# Substitutions in a nanobody against an MmcQ/YjbR family protein

The starting design is a 116-residue nanobody modelled against loops and strands of a bacterial MmcQ/YjbR family DNA-binding protein. All structures and binding outcomes here are predicted; none is measured.

Target: MKDRLLAKPEAELDYPFGPDAAVFKVQGKMFALLYQRGGSECVNLKCDPHEAVGLRDLFAAVTPGYHMNKRHWNSVRLDGSVPDGELQRMIDQSYTLVVRGLPAATRRGLEARHGRAALYGVTA

Starting design: QLQLVESGGGLVQAGGSLRLSCTASGSTFAMGWFRQGPGKEREFVAVIWVSDGSTYYVDSVKGRFTISRDNAKNTLYLQMNSLKSEDTAVYYCAAYEDDEDIWRYWGKGTRVTVSS

Predicted complex (target, then binder):
Amino acid sequence: MKDRLLAKPEAELDYPFGPDAAVFKVQGKMFALLYQRGGSECVNLKCDPHEAVGLRDLFAAVTPGYHMNKRHWNSVRLDGSVPDGELQRMIDQSYTLVVRGLPAATRRGLEARHGRAALYGVTA
Amino acid sequence: QLQLVESGGGLVQAGGSLRLSCTASGSTFAMGWFRQGPGKEREFVAVIWVSDGSTYYVDSVKGRFTISRDNAKNTLYLQMNSLKSEDTAVYYCAAYEDDEDIWRYWGKGTRVTVSS
């Protein structure tokens, strides 16, 4: 999981809560939190509020963001019940939402260095 | 602009107790304590999440330190018991209100010295 999150352009790893919770940032802004809870590895990911509710209804492993703003974040239990393609889509969307929220100059710098496809997927 | 003001630092004997306070000027999502010992990097100590009061501690202080918050006074506390010389540090209050900006706001720090 760490390697997948670090594969996002300019992703940086930090431990703001000590060694047991890994935070992944782009330009200083968190897009993922990786931790253990109840014997399972979990990841918190940013999500559109309407889609977040839909994913919670669709997957038992998807719950309101643990220690996060529950309107904008989901917690995903990494127990294999969420298909890998869906998990990758959730990671990509979290990263894209955070990048789109960056200050305009910062965002344009990322676009110049990596291209829009690497940041947003298809034409965004 | 969130402001954090710490107090309660001082000199205490090993095995003793001390309570730190931090008053926040506005709403927070989480508040916590960090410390920086002589010649060391600043390290995480404890956090409390405001919405549900849940807490998390670094292993070296579990069972000795208790983080708490008085919602009415908008004040964070750190109760430090069974103090050791290795707890000697400048203690910093920290907070954030936005999940993307973890630990955005910092106090000036309060010094704790634990003597043998």
């Amino acid at each position: 999981m760490k390697d997948r999150l670090l594969a996002k352009p300019e992703a940086e790893l930090d431990y703001p809560f000590g060694p047991d919770a890994a935070v992944f940032k782009v330009q200083g802004k968190m897009f993922a939190l990786l931790y253990q809870r109840g014997g399972s590895e979990c990841v918190n990911l940013k999500c559109d509020p309407h889609e977040a509710v839909g994913l919670r209804d669709l997957f038992a492993a998807v719950t309101p963001g643990y220690h996060m703003n529950k309107r904008h974040w989901n917690s995903v239990r990494l127990d294999g019940s969420v298909p890998d393609g869906e998990l990758q889509r959730m990671i990509d969307q979290s990263y894209t939402l955070v990048v789109r929220g960056l200050p305009a100059a910062t965002r344009r710098g990322l676009e110049a260095r990596h291209g829009r496809a690497a940041l947003y997927g298809v034409t965004a | 602009q969130l402001q954090l003001v710490e107090s309660g630092g001082g000199l205490v004997q090993a095995g003793g107790s001390l309570r730190l306070s931090c008053t926040a000027s506005g709403s927070t999502f989480a508040m916590g304590w960090f410390r920086q010992g002589p010649g060391k990097e600043r390290e995480f100590v404890a956090v409390i999440w405001v919405s549900d009061g849940s807490t998390y501690y670094v292993d070296s202080v579990k069972g000795r330190f208790t983080i708490s918050r008085d919602n009415a006074k908008n004040t964070l506390y750190l109760q430090m018991n069974s103090l050791k010389s290795e707890d000697t540090a400048v203690y910093y209050c920290a907070a954030y209100e936005d999940d993307e900006d973890i630990w955005r706001y910092w106090g000036k720090g309060t010094r704790v010295t634990v003597s043998s």

Numbering is sequential along each chain, not an antibody scheme. Binder Phe44, Val47, Trp49, Tyr96, Ile102 and Trp103 surround target Phe17. Binder Phe29, Trp49 and Ser54 meet target His67, while binder Glu100 and Asp101 form salt bridges with target Lys46 and Lys29, respectively. Each step modifies the reference, the best design so far, and is compared with it.

## 1. W49F and W103P

Trp49 rests against target Phe17 and His67; Trp103 contacts target Pro16 and Phe17 and hydrogen-bonds to the Pro16 backbone. The pair is predicted to weaken binding. No reliable pose emerges, but proline cannot donate that hydrogen bond, a plausible cost.

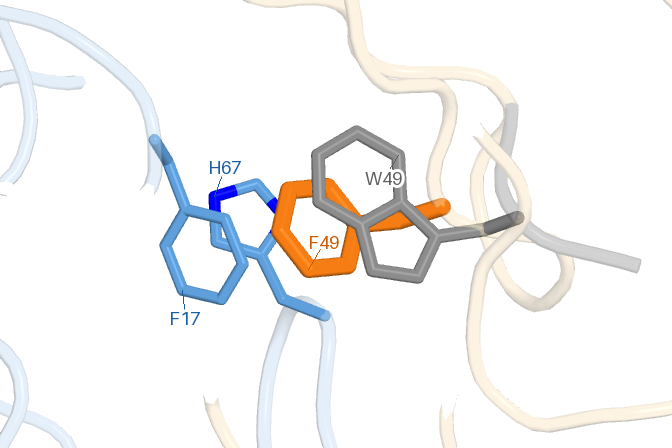
W49F beside target Phe17 and His67, with the old side chain gray, the new one orange and target residues blue. Each close-up shows one of several predicted models, with close polar atoms joined by dashes; the discussion ignores those that don't recur across predictions.

## 2. E100Y and W103F

Besides its salt bridge, Glu100 touches target Lys29 and shares a backbone hydrogen bond with target Met30; Trp103 bonds to target Pro16. This variant greatly underperforms in silico. Its placement is uncertain, though removing both a charge and a hydrogen-bond donor may contribute.

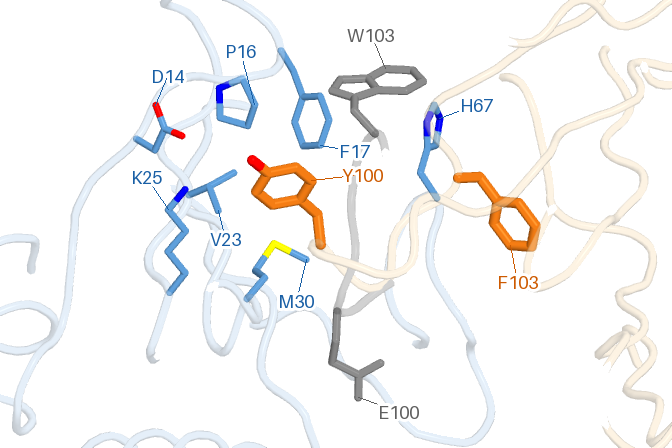
E100Y and W103F near target Pro16, Phe17 and Met30.

## 3. W49L and S54T

Trp49 spans target Phe17 and His67, and Ser54 hydrogen-bonds to that histidine. Predicted binding weakens sharply. The complex cannot be modelled confidently; leucine may be a poor replacement for a flat ring against two aromatic partners.

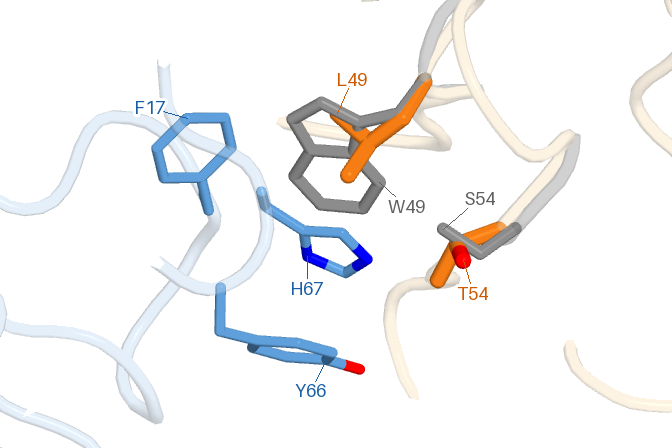
W49L and S54T, overlaid on the reference pose, with target Phe17, Tyr66 and His67.

## 4. Y56W and I102W

Tyr56 hydrogen-bonds to target Asp20, while Ile102 lies against target Pro16, Phe17 and Met30. With two added tryptophans, the design underperforms in silico. Extra bulk could be responsible, but there is no dependable pose to show it.

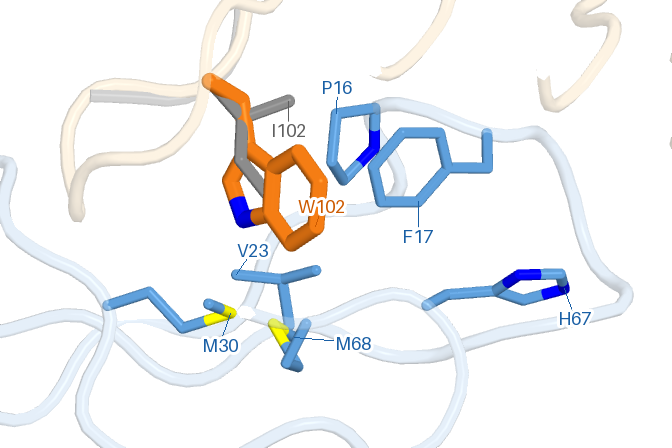
I102W near target Pro16, Phe17 and Met30.

## 5. Y96F and E100L

Tyr96 touches target Phe17, and Glu100 pairs with target Lys46. These substitutions are expected to weaken binding. Phe96 keeps its contact, and Leu100 retains those with target Lys29 and Met30 but loses Lys46. In this pose, losing the salt bridge without compensation is the likeliest cause.

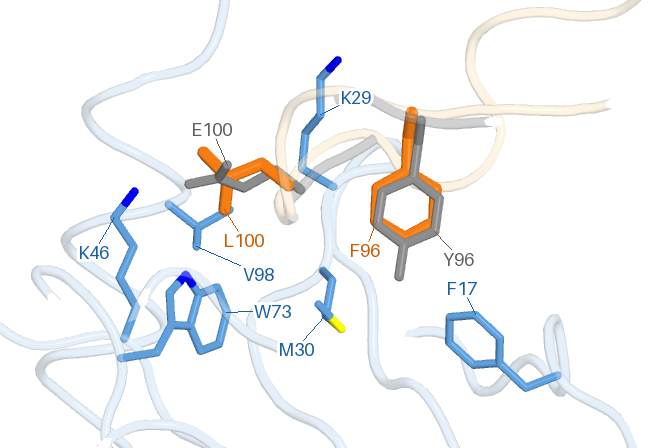
Y96F and E100L with target Phe17, Lys29, Met30 and Lys46.

## 6. W49Q and W103F

Both tryptophans lean on target Phe17. Replacing them is predicted to weaken binding severely. The binder finds no convincing position, perhaps because glutamine lacks a ring and phenylalanine lacks the indole NH that can bond to target Pro16.

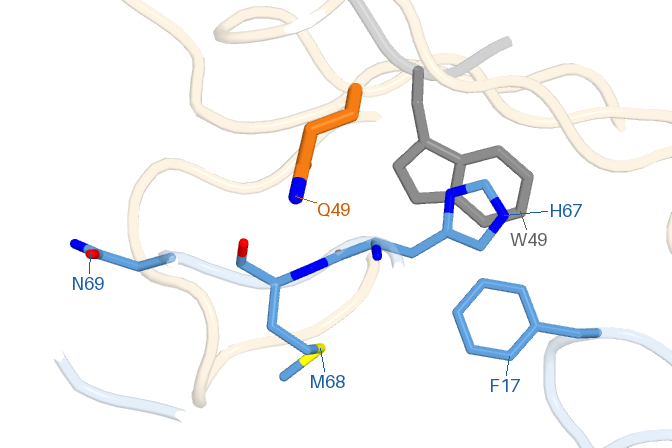
W49Q beside target Phe17, His67 and Met68.

## 7. S54T and E97D

Ser54 bonds to target His67, whereas Glu97 has no persistent target contact. Predicted binding is essentially unchanged, and the reference stands. The pose shifts: Thr54 bonds to target Tyr66 and binder Asp52 to target His67, while binder Tyr56 loses its bond to target Asp20. Gains and losses appear to balance. Tolerance of threonine here points to W49L as the liability in step 3.

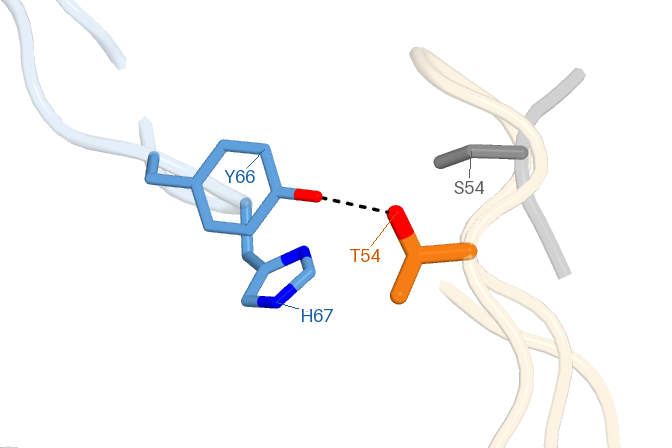
S54T with target Tyr66 and His67.

## 8. D52L and Y96W

Asp52 grazes target His67, and Tyr96 sits against target Phe17. In silico, the variant underperforms by a wide margin. Without a trustworthy pose, neither substitution can be singled out.

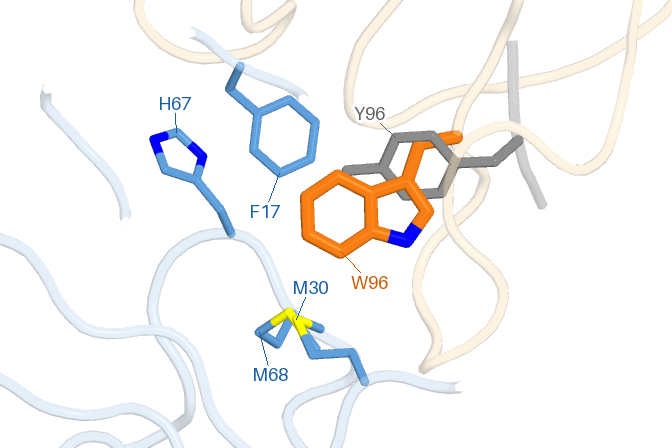
Y96W among target Phe17, Met30, His67 and Met68.

## 9. W49K and D52T

Trp49 covers target Phe17 and His67, and Asp52 only brushes the latter. The prediction is much weaker binding. The new contacts are uncertain, but a flexible, charged lysine probably suits this aromatic surface poorly.

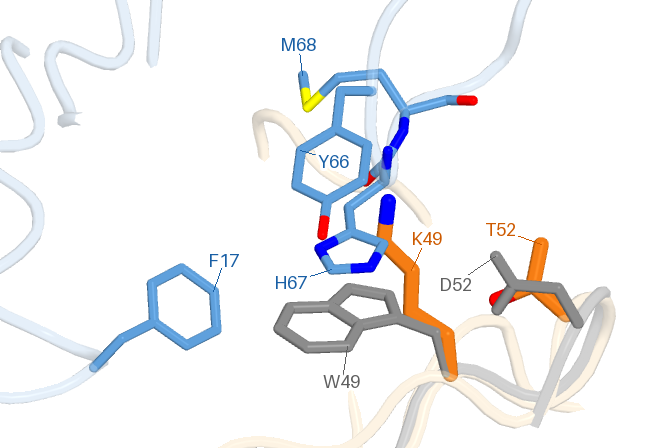
W49K and D52T, overlaid on the reference pose, near target Phe17 and His67.

## 10. D99L and E100D

Asp99 contacts target Met68 and Trp73 and bonds to the backbone of target Asn69; Glu100 reaches target Lys46. This pair underperforms heavily in silico and yields no credible pose. Leucine cannot make a side-chain hydrogen bond, and the shorter aspartate may fall short of the lysine.

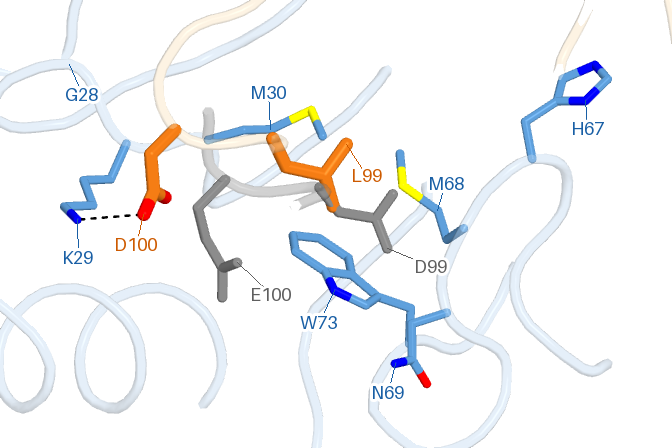
D99L and E100D with target Lys29, Met68, Asn69 and Trp73.

## 11. Y96F and W103Y

Tyr96 and Trp103 both meet target Phe17, with Trp103 also bonding to target Pro16. Modelled binding weakens. Phe96 touches both target residues, but Tyr103 makes no lasting contact, suggesting that the lost tryptophan is the main cost.

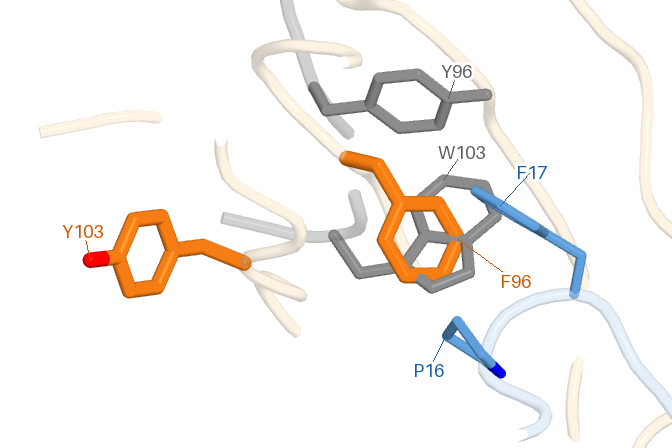
Y96F and W103Y beside target Pro16 and Phe17.

## 12. A30V and W49F

Binder Ala30 has no consistent target contact; Trp49 lies against target Phe17 and His67. The variant outperforms in silico and becomes the reference.

Phe49 keeps both contacts, and Val30 just reaches target Phe17. In a shifted pose, binder Ser51 bonds to the backbone of target His67 and Met68, and binder Asp52 to that of His67, although binder Tyr56 loses its bond to target Asp20. A smaller ring may let the binder settle closer to this loop, but neither substitution is tested alone.

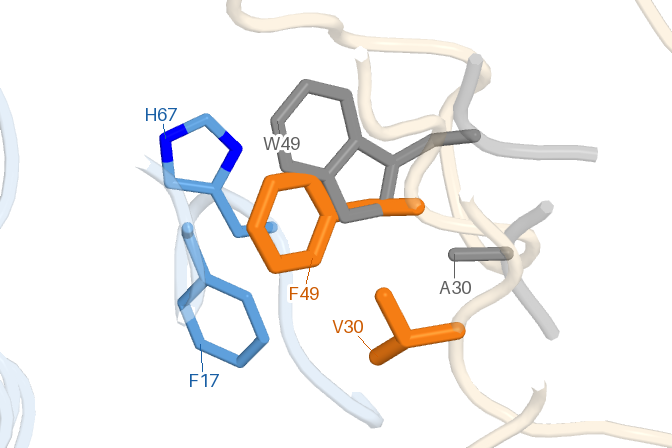
A30V and W49F with target Phe17 and His67.

## 13. F49P and Y96F

Phe49 contacts target Phe17 and His67, while Tyr96 now touches target Phe17 and Met30. The pair is predicted to weaken binding greatly. Phe96 keeps its partners and adds target Met68, but Pro49 only skims target His67. The pose moves and binder Ser51 loses its bond to that histidine, so the missing ring is the likelier cause.

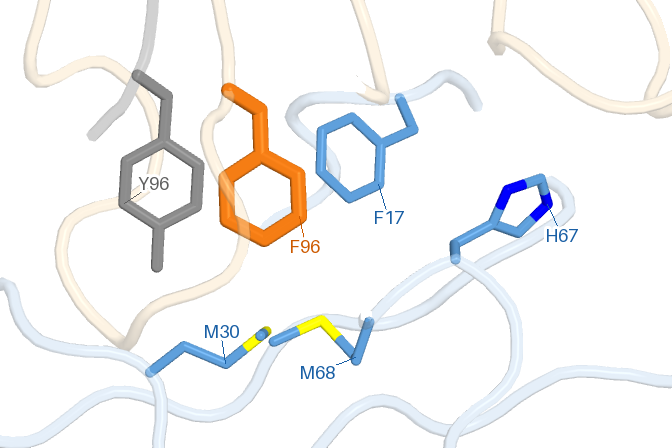
Y96F near target Phe17, Met30 and Met68.

## 14. F29Q and W103Y

Binder Phe29 rests on target Met68, and Trp103 engages target Pro16 and Phe17. Computed binding is far weaker. No pose is well supported; the loss is consistent with tyrosine's poor contact in step 11, possibly compounded by lost packing against the methionine.

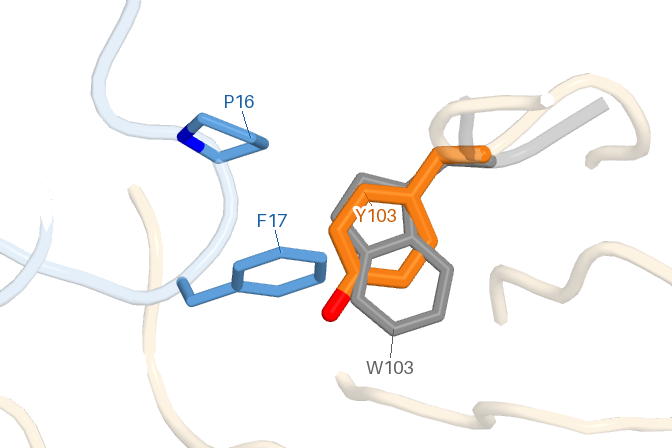
W103Y beside target Pro16 and Phe17.

## 15. F49G and Y56V

Phe49 meets target Phe17 and His67; Tyr56 now bonds to that histidine and touches target Asp20 and Ala21. The design strongly underperforms in silico. Its position is unresolved, but removing both rings probably leaves gaps in the interface.

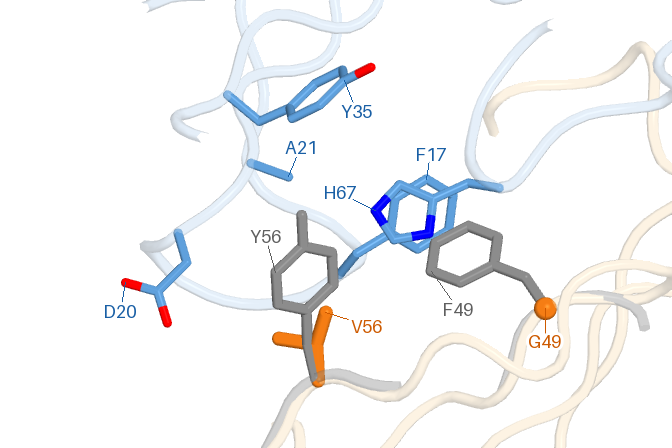
F49G and Y56V, overlaid on the reference pose, with target Phe17, Asp20, Ala21 and His67.

## 16. Y96W and I102N

Tyr96 lies against target Phe17 and Met30, and Ile102 against target Pro16 and Phe17. Together the substitutions are predicted to strengthen binding, and both carry forward.

Trp96 now covers target Pro16 and Phe17, Asn102 only grazes target Pro16 and Lys25, and binder Asp99 gains a hydrogen bond to target Trp73 while losing a salt bridge to target Lys46. The larger ring may take over the isoleucine's nonpolar role. Since Y96W also appears in step 8, the accompanying residues seem to matter.

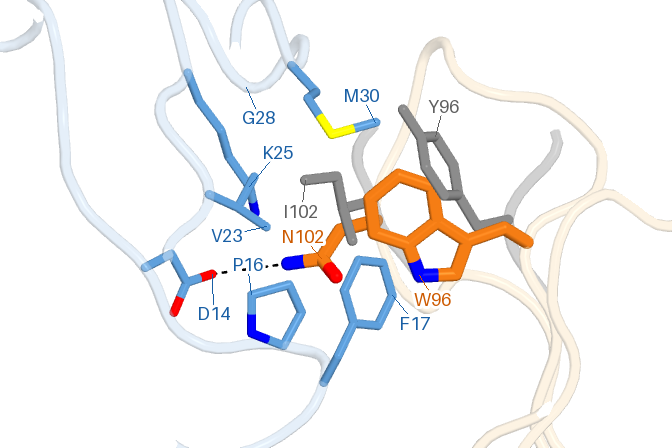
Y96W and I102N with target Pro16, Phe17, Lys25 and Met30.

## 17. F49Y and N102P

Phe49 sits against target Phe17 and His67, while Asn102 lightly touches target Pro16 and Lys25. Predicted binding drops steeply, and no clear pose remains. The added hydroxyl may fit poorly, or proline may distort the binder loop.

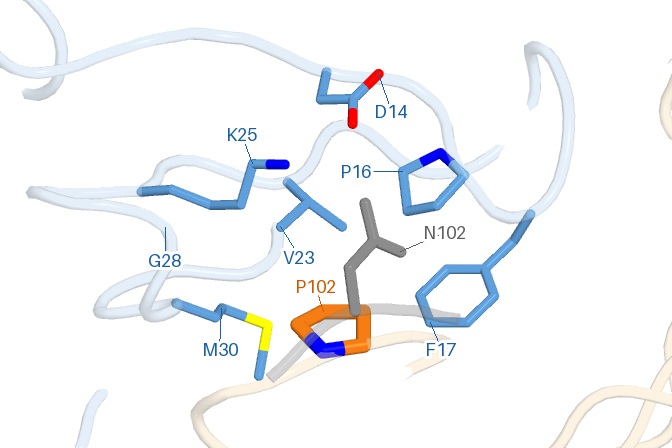
N102P near target Pro16, Phe17 and Lys25.

## 18. E100R and R104G

Glu100 now touches only target Lys29, with no salt bridge, and Arg104 has no stable target contact. This variant outperforms the reference in silico and replaces it.

Arg100 merely brushes target Gly28, and Gly104 has no regular partner. Binder Asp98 and Asp101 gain backbone hydrogen bonds with target Lys29 and Lys25, respectively, while binder Asp99 leaves target Trp73. The benefit is probably indirect, through rearrangement of the binder loop.

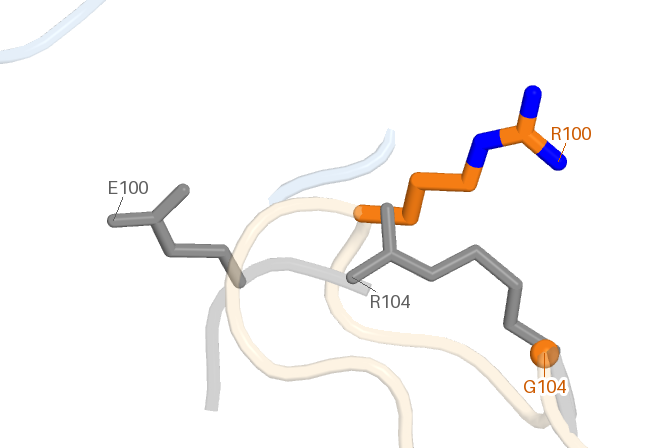
E100R and R104G, with the previous binder overlaid on the new pose and no target residue close enough to draw.

## 19. F49K and N102Y

Phe49 still contacts target Phe17 and His67, and Asn102 just reaches target Lys25. The substitutions are expected to weaken binding substantially. The model gives no reliable arrangement, but as in step 9, lysine probably cannot replace the ring.

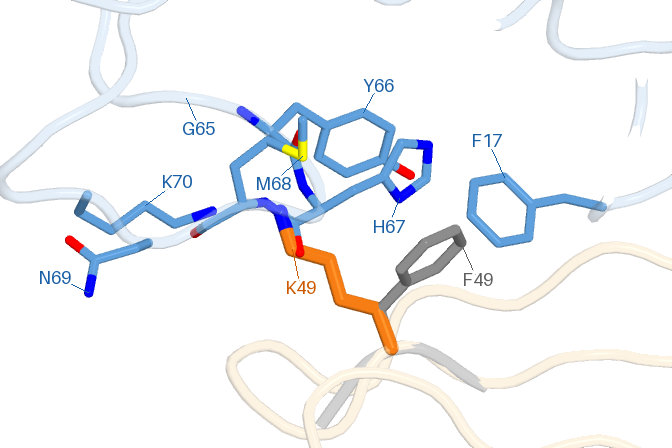
F49K, overlaid on the reference pose, near target Phe17, His67 and Lys70.

## The final design and what the target favors

The best design comes from step 18. It carries A30V, W49F, Y96W, E100R, I102N and R104G, has a confidently modelled interface and far outperforms the start in silico.

Final design: QLQLVESGGGLVQAGGSLRLSCTASGSTFVMGWFRQGPGKEREFVAVIFVSDGSTYYVDSVKGRFTISRDNAKNTLYLQMNSLKSEDTAVYYCAAWEDDRDNWGYWGKGTRVTVSS

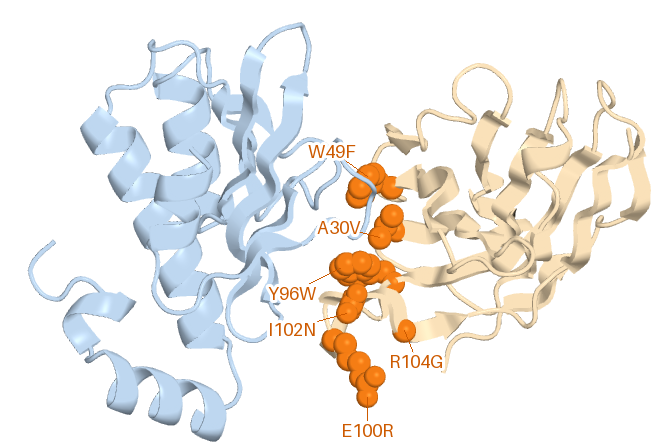
The final complex, with the target pale blue, the binder pale orange and side chains that differ from the start as orange spheres.

The predictions favor a nonpolar cradle for target Phe17, built from binder Val30, Phe44, Val47, Phe49, Trp96 and Trp103. Position 49 suits phenylalanine or tryptophan, either of which also reaches target His67. Position 103 suits tryptophan, which combines packing with a hydrogen bond to the target Pro16 backbone. With Trp96 present, position 102 can be small and polar.

Polar contacts surround this core. Binder Ser51, Asp52, Ser54 and Tyr56 hydrogen-bond to target His67, and binder Asp52 and Lys62 form salt bridges with target Lys70 and Asp20, respectively. Binder Asp98, Asp99 and Asp101 meet the strands bearing target Lys25, Lys29 and Met30, largely through hydrogen bonds involving backbone atoms.

The predictions disfavor replacing Trp103 or placing a nonaromatic residue at position 49; even tyrosine there accompanies a large loss, as proline at 49, 102 or 103 accompanies weaker predicted binding. Because every substitution comes paired with another, these single-position preferences remain inferences.